# Tuning a nanobody against a DUF433 protein

The starting design is a 113-residue nanobody that sits across helices and neighbouring loops of its target, a DUF433 domain-containing protein from Solibacteraceae.

Target sequence: MSAEKRARLNEIVSADPQLMHGTPCFRGTRVPVHLLLDDLKSGATINEFLAGCPSVPRSFVEAYLELAQDLVAECVVS

Starting design: DVQLVESGGGLVQPGGSLRLSCAASESIISSNAMAWYRQGPGEQRELVAVIMRAGNTYYADSVKGRFTISRDNAKNMVYLLMSNLRPEDTAVYYCNRLDSDPWGQGTQVTVSS

This is the structural model for those sequences.
Amino acid sequence: MSAEKRARLNEIVSADPQLMHGTPCFRGTRVPVHLLLDDLKSGATINEFLAGCPSVPRSFVEAYLELAQDLVAECVVS
Amino acid sequence: DVQLVESGGGLVQPGGSLRLSCAASESIISSNAMAWYRQGPGEQRELVAVIMRAGNTYYADSVKGRFTISRDNAKNMVYLLMSNLRPEDTAVYYCNRLDSDPWGQGTQVTVSS
């Protein structure tokens, strides 16, 4: 993973050992990032996820998904 | 403001079972991702289980296969069924909307022989 993409990820996700046992959460929240993907895999929409987790900014969800796409593409091309 | 009341804690022997309950207003339980947290003596508060509005559940690795979170929207209740309890499960258990403050008083679970 490139240093640039790592820096972008750090703007929207945090993993603080002193919080949630280091579970990656959307930055500024105690909401684990994997809950978004679990909801989407079950057929929930982004809007349904956000309604249940109002502390998470929509922009962070969108940035997370875009970055995930970019990282997957980077891995397969390299 | 919203009041969430936890109950059902107690003293139980290792291997035992307990069901915790969380009562809230009708709209809170159905409208939010709901979570159970726990804090043991000298420990950080940790996320134990989540039930999303869509019905998906998440469990901390330490409790997977032993704990089950559920929700009954008609009764305005969230439950945590705990089975095969271990001494390390000893903690005050709190119910809340995921990532919300303030916290209630919690309910004490003590697993000891």

All structures and outcomes here are computed, so they are plausible predictions that no measurement has confirmed. Numbering is sequential along each chain and follows no antibody scheme.

In the binder's CDR1, Ala33 makes a backbone-to-backbone hydrogen bond with target Gly52. In CDR2, Met52 and Tyr58 rest on the helical surface around target Leu35. In CDR3, Asp99 and Asp101 form salt bridges with target Arg30. Each variant is made from, and compared with, the baseline: the best design so far.

## p.Asn56Leu

How does p.Asn56Leu affect the thermodynamic favourability of binding?

Result: It is predicted to go up. In CDR2, Asn56 hydrogen-bonds to target Asp39, Ser42 and the Asp38 backbone, whereas leucine simply lies against Asp38. Covering this helix may be worth more than polar bonds that compete with water. Leu56 joins the baseline.

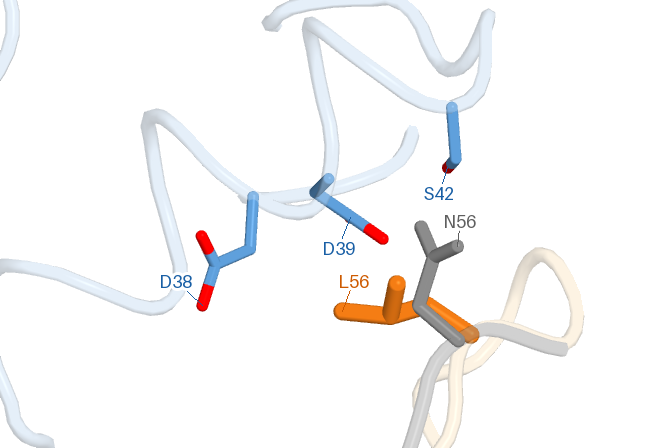
Binder p.Asn56Leu, with the old side chain gray, the new one orange, and target Asp38, Asp39 and Ser42 blue. Here and below, any dashes link polar atoms that lie close in one sampled model; the text follows the consensus of the predictions, so the two can differ.

## p.Ala33Gly

Is p.Ala33Gly an upgrade over the baseline for binding?

Result: No, it's a large predicted downgrade. The backbone bond to target Gly52 persists and framework contacts appear, so the contacts don't explain the loss. Glycine may loosen CDR1.

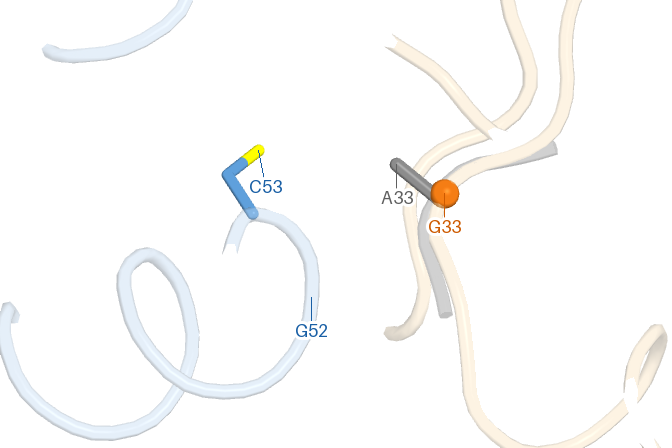
Binder p.Ala33Gly beside target Gly52 and Cys53.

## p.Ala33Tyr

Is the p.Ala33Tyr variant a weaker or stronger partner for the target?

Result: Much weaker, by prediction. Tyrosine hydrogen-bonds to target Asp39 and touches Phe49, Gly52 and Cys53, but the backbone bond disappears. Binder Met52 loses target Asp39 and Phe49, suggesting that the ring crowds it out.

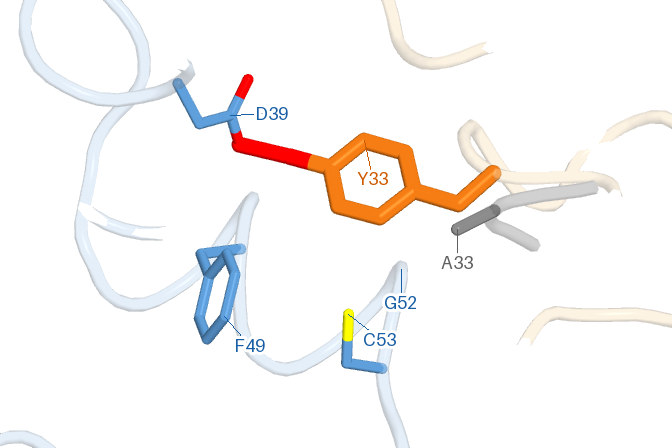
Binder p.Ala33Tyr with target Asp39, Phe49, Gly52 and Cys53.

## p.Asp99Thr

Does p.Asp99Thr make the binder–target association less stable?

Result: Yes, the modelled association is far less stable. In CDR3, Asp99 pairs with target Arg30, hydrogen-bonds to Ser55 and touches Thr29 and Val31. Neutral threonine keeps only a backbone bond to Arg30, and binder Asp101 also loses its salt bridge.

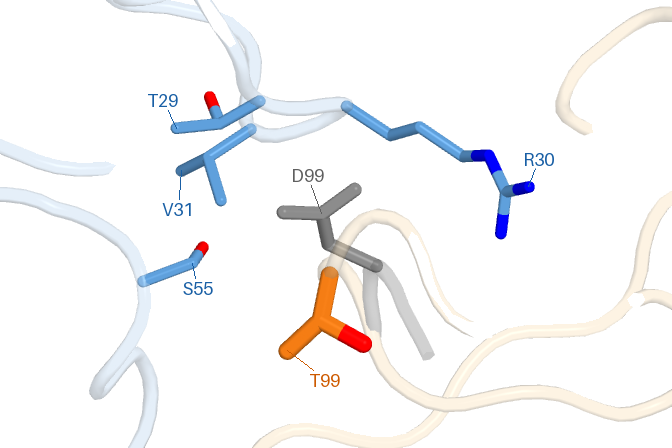
Binder p.Asp99Thr near target Arg30, Val31 and Ser55.

## p.Asp99Asn

Does binding survive p.Asp99Asn intact?

Result: No, predicted binding weakens sharply, and no reliable bound arrangement emerges. Asparagine has nearly aspartate's shape, so the missing negative charge near target Arg30 is the likely cause.

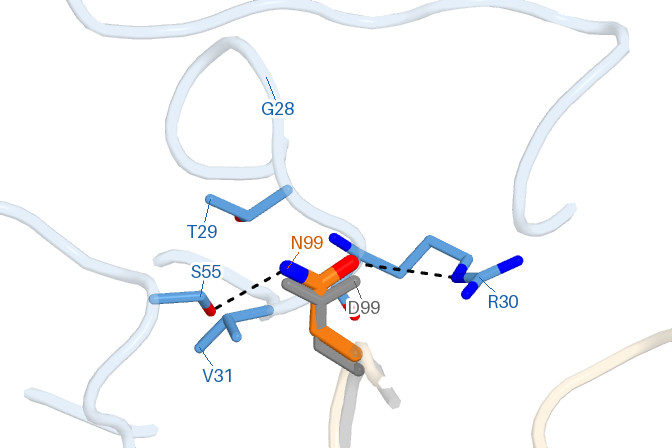
Binder p.Asp99Asn near target Thr29, Arg30 and Ser55.

## p.Asp99His

What does p.Asp99His do to the favourability of binding?

Result: It is computed to fall steeply, and the binder's placement becomes uncertain. A bulky, mostly neutral ring seems a poor substitute for a carboxylate beside target Arg30.

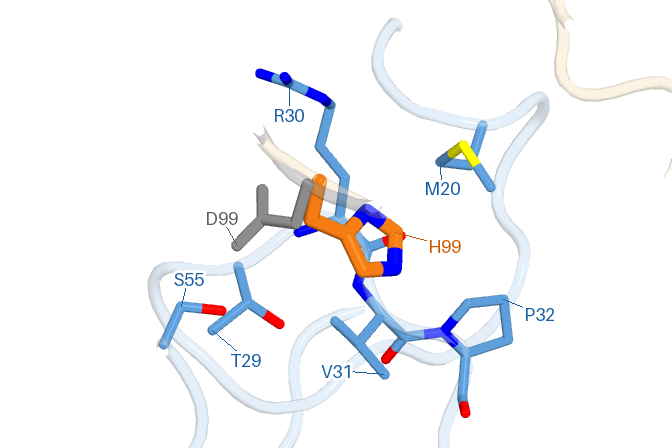
Binder p.Asp99His, laid onto the earlier design's pose, with target Arg30, Val31 and Ser55.

## p.Leu98Ile and p.Asp101Glu

Is p.Leu98Ile with p.Asp101Glu an upgrade for binding?

Result: No, it's a severe predicted downgrade, with no dependable pose. In the baseline's CDR3, Leu98 touches target Val31 and Asp101 pairs with target Arg30. Both substitutions preserve chemical character, hinting that shape matters, but neither can be blamed individually.

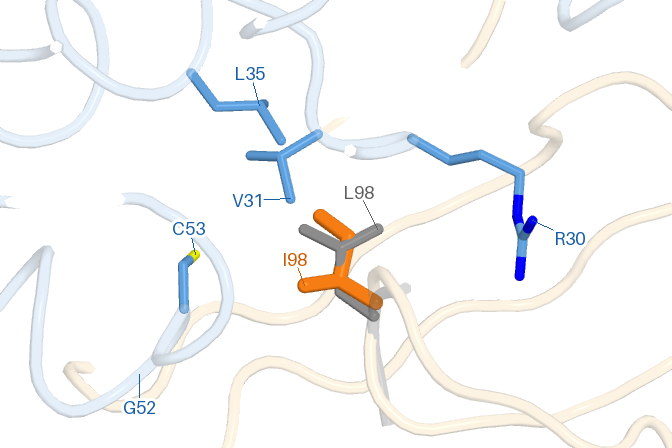
Binder p.Leu98Ile among target Arg30, Val31 and Leu35.

## p.Val50Leu

Is the p.Val50Leu variant a weaker or stronger partner?

Result: Far weaker, it appears from the model. In CDR2, Val50 only grazes target Leu35. Leucine presses against that residue while binder Tyr58 loses it, so the longer side chain may displace a useful neighbour.

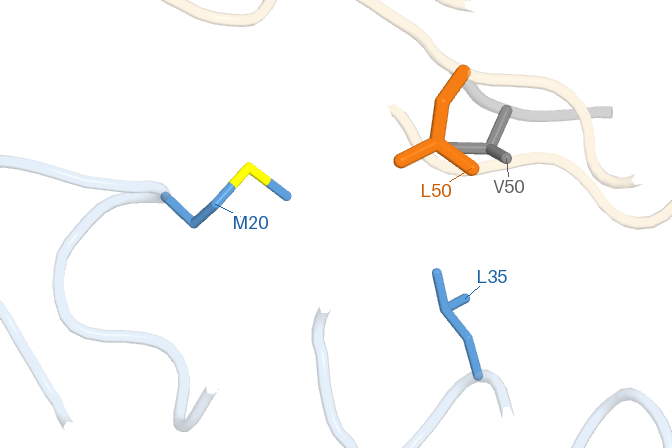
Binder p.Val50Leu beside target Met20 and Leu35.

## p.Leu56Ser and p.Tyr58Leu

Do p.Leu56Ser and p.Tyr58Leu together destabilize the association?

Result: Yes, it is expected to be less stable. Binder Ser56 still touches target Asp38 and adds a hydrogen bond to Asp39. Binder Leu58 retains target His34 and Leu35 and adds Pro32. Other hydrogen bonds form too, but binder Ser100 loses its bond to target Arg30, and binder Arg45 approaches that arginine. Repulsion may offset the gains.

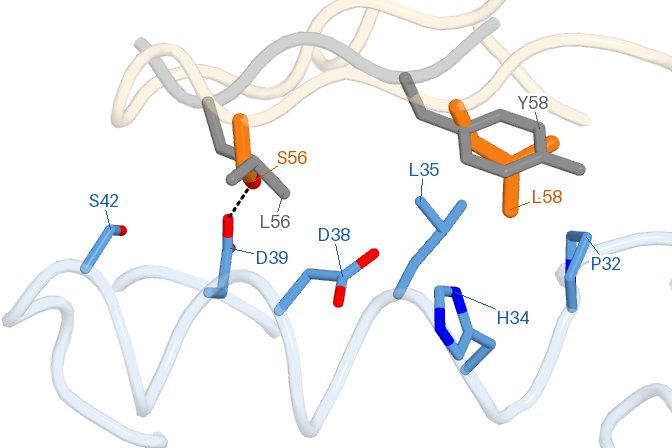
Binder p.Leu56Ser and p.Tyr58Leu with target Pro32, His34, Leu35, Asp38 and Asp39.

## p.Asp99Gln

Does binding come through p.Asp99Gln intact?

Result: No, it is predicted to weaken greatly, leaving no trustworthy pose. Glutamine is longer than aspartate and uncharged, so it cannot reproduce the salt bridge to target Arg30.

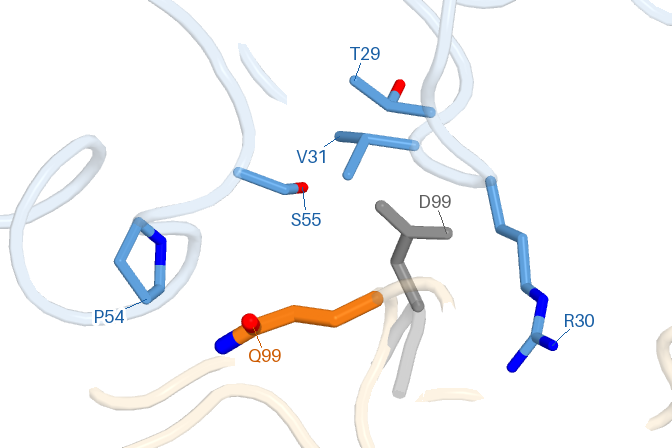
Binder p.Asp99Gln near target Arg30, Pro54 and Ser55.

## p.Ala33Phe and p.Ser100Ala

How do p.Ala33Phe and p.Ser100Ala affect the favourability of binding?

Result: It drops heavily in the model. The binder shifts, and both positions lose their backbone bonds, to target Gly52 and Arg30 respectively. Binder Ala100 instead touches target Pro54. Binder Phe33 meets target Asp39, Phe49 and Gly52, while binder Met52 loses its packing. This resembles the tyrosine variant, though either substitution could contribute.

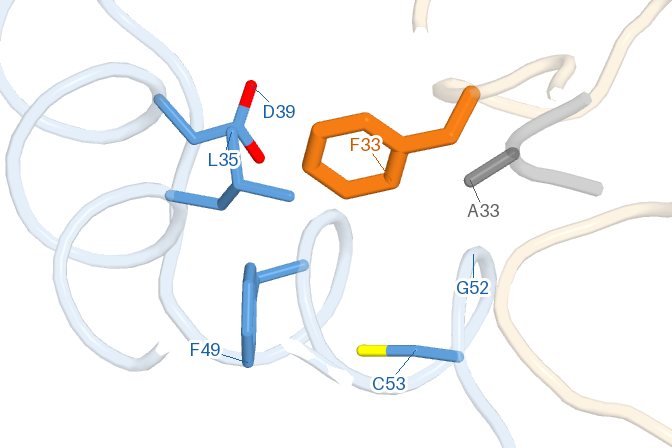
Binder p.Ala33Phe with target Asp39, Phe49 and Gly52.

## p.Ser100Gly

Is p.Ser100Gly an upgrade over the baseline?

Result: Yes, it's a predicted upgrade. This CDR3 position keeps its backbone bond to target Arg30, which gains hydrogen bonds from binder Tyr37 and the Leu98 backbone, plus packing from binder Trp103. Glycine's flexibility probably lets the loop settle around the arginine. Gly100 joins Leu56 in the baseline.

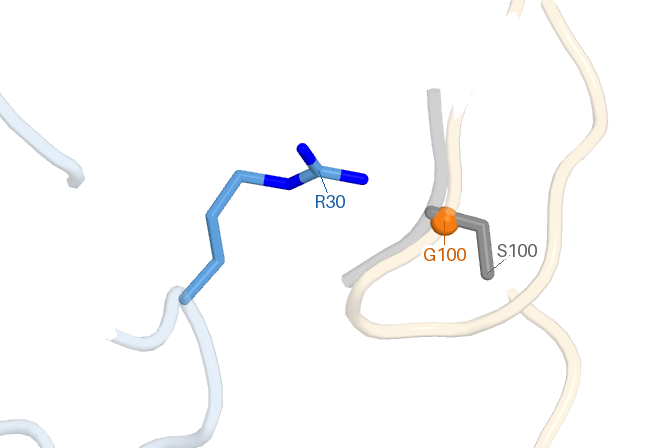
Binder p.Ser100Gly beside target Arg30.

## p.Ser31Ile and p.Ala33Tyr

Does combining p.Ser31Ile and p.Ala33Tyr give a weaker or stronger partner?

Result: A much weaker one is predicted. In CDR1, Ser31 skims target Ala51 and Gly52, while isoleucine finds no lasting contact. Binder Tyr33 again trades the backbone bond for one to target Asp39, and binder Met52 loses target Leu35 and Phe49. Isoleucine evidently fails to rescue the tyrosine.

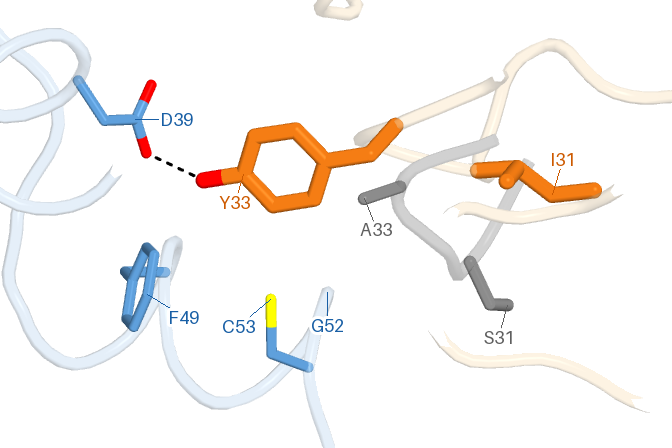
Binder p.Ser31Ile and p.Ala33Tyr with target Asp39, Phe49 and Gly52.

## p.Ser31Leu and p.Asn32Ser

Do p.Ser31Leu and p.Asn32Ser make the association less stable?

Result: No, computed stability is about the same. Both CDR1 positions only brush the target near Gly52, before and after, and Ser32 gives up a faint contact with target Pro54. Little seems to be at stake, and neither substitution is kept.

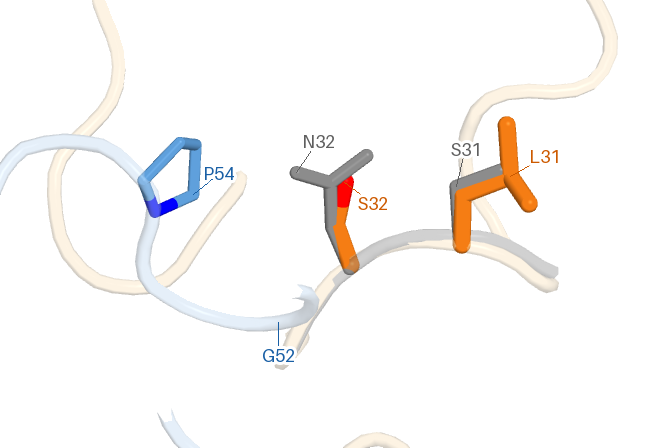
Binder p.Ser31Leu and p.Asn32Ser near target Gly52 and Pro54.

## p.Leu56Ser

Does binding survive p.Leu56Ser on its own?

Result: No, modelled binding weakens severely. Serine exchanges packing against target Asp38 for a hydrogen bond to Asp39. Farther away, binder Tyr37, Leu98 and Trp103 lose their contacts with target Arg30. A small polar residue again seems to serve less well than one that covers the helix.

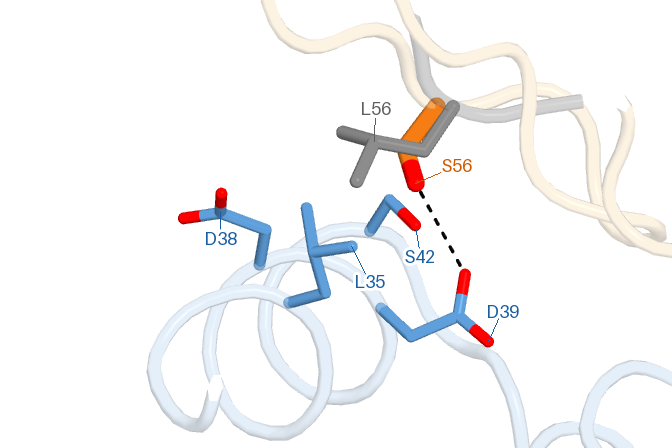
Binder p.Leu56Ser beside target Asp38, Asp39 and Ser42.

## p.Leu98Gln

How is the favourability of binding affected by p.Leu98Gln?

Result: It is predicted to fall sharply, with no convincing pose. Binder Leu98 nestles against target Val31 and Leu35 while its backbone bonds to Arg30. A polar amide probably suits that hydrophobic patch poorly.

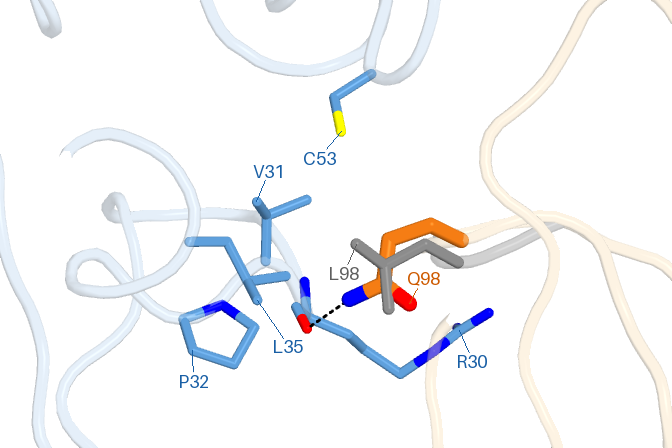
Binder p.Leu98Gln among target Arg30, Val31 and Leu35.

## p.Arg53Phe

Is p.Arg53Phe an upgrade for binding?

Result: No, it's a predicted downgrade. This CDR2 position still touches target Ala51 and Gly52, and both it and binder Ala54 now meet target Glu48. The extra packing may not repay the loss of a positive charge near that glutamate.

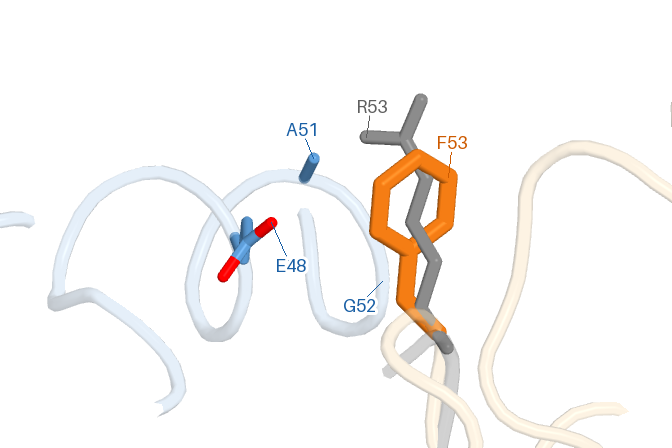
Binder p.Arg53Phe with target Glu48, Ala51 and Gly52.

## p.Asn32Phe and p.Leu56Tyr

Is the variant with p.Asn32Phe and p.Leu56Tyr a weaker or stronger partner?

Result: Stronger, according to the prediction. Binder Phe32 rests on target Pro54, which asparagine scarcely reaches. Binder Tyr56 preserves the packing against target Asp38, hydrogen-bonds to it and extends to Ser42. Binder Ala54 and Asp99 gain contacts with target Ala44 and Cys53, respectively. Both rings plausibly bury more surface, but their contributions cannot be separated. Both are kept.

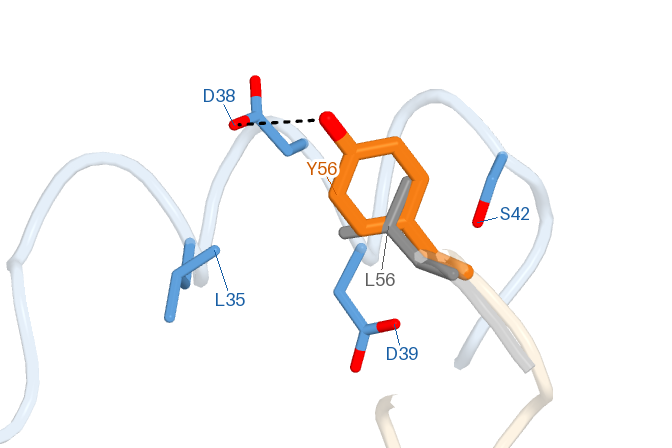
Binder p.Leu56Tyr beside target Asp38, Asp39 and Ser42.

## What this target wants

The best design carries p.Asn32Phe, p.Asn56Tyr and p.Ser100Gly. It is predicted to bind far better than the start, and its interface is modelled with confidence.

Final design: DVQLVESGGGLVQPGGSLRLSCAASESIISSFAMAWYRQGPGEQRELVAVIMRAGYTYYADSVKGRFTISRDNAKNMVYLLMSNLRPEDTAVYYCNRLDGDPWGQGTQVTVSS

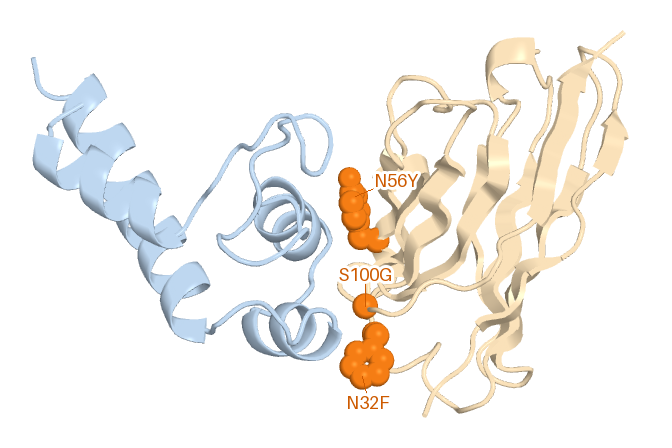
The final complex, with the target pale blue, the binder pale orange and side chains that differ from the start as orange spheres.

The predictions favour a binder that surrounds target Arg30, using CDR3 backbone bonds, a flexible Gly100, an acidic Asp101 and the framework aromatics Tyr37 and Trp103. Binder Leu98 supplies a hydrophobic contact with target Val31. Aspartate outperforms every alternative tried at binder position 99, although in the final complex it bonds to target Ser55 rather than Arg30.

Along the target's helices, the predictions favour a large side chain at binder position 56, leucine or tyrosine, against target Asp38. The tyrosine is tested only alongside binder Phe32, which covers target Pro54. Binder Val50, Met52 and Tyr58 provide hydrophobic packing around target Leu35, while small Ala33 keeps its backbone bond to target Gly52.

In the binder, the predictions argue against glycine or aromatics at 33, leucine at 50, phenylalanine replacing Arg53, serine at 56, glutamine at 98 and loss of the charge at 99. New contacts look most promising when the packing of Met52 and the grip on target Arg30 stay intact.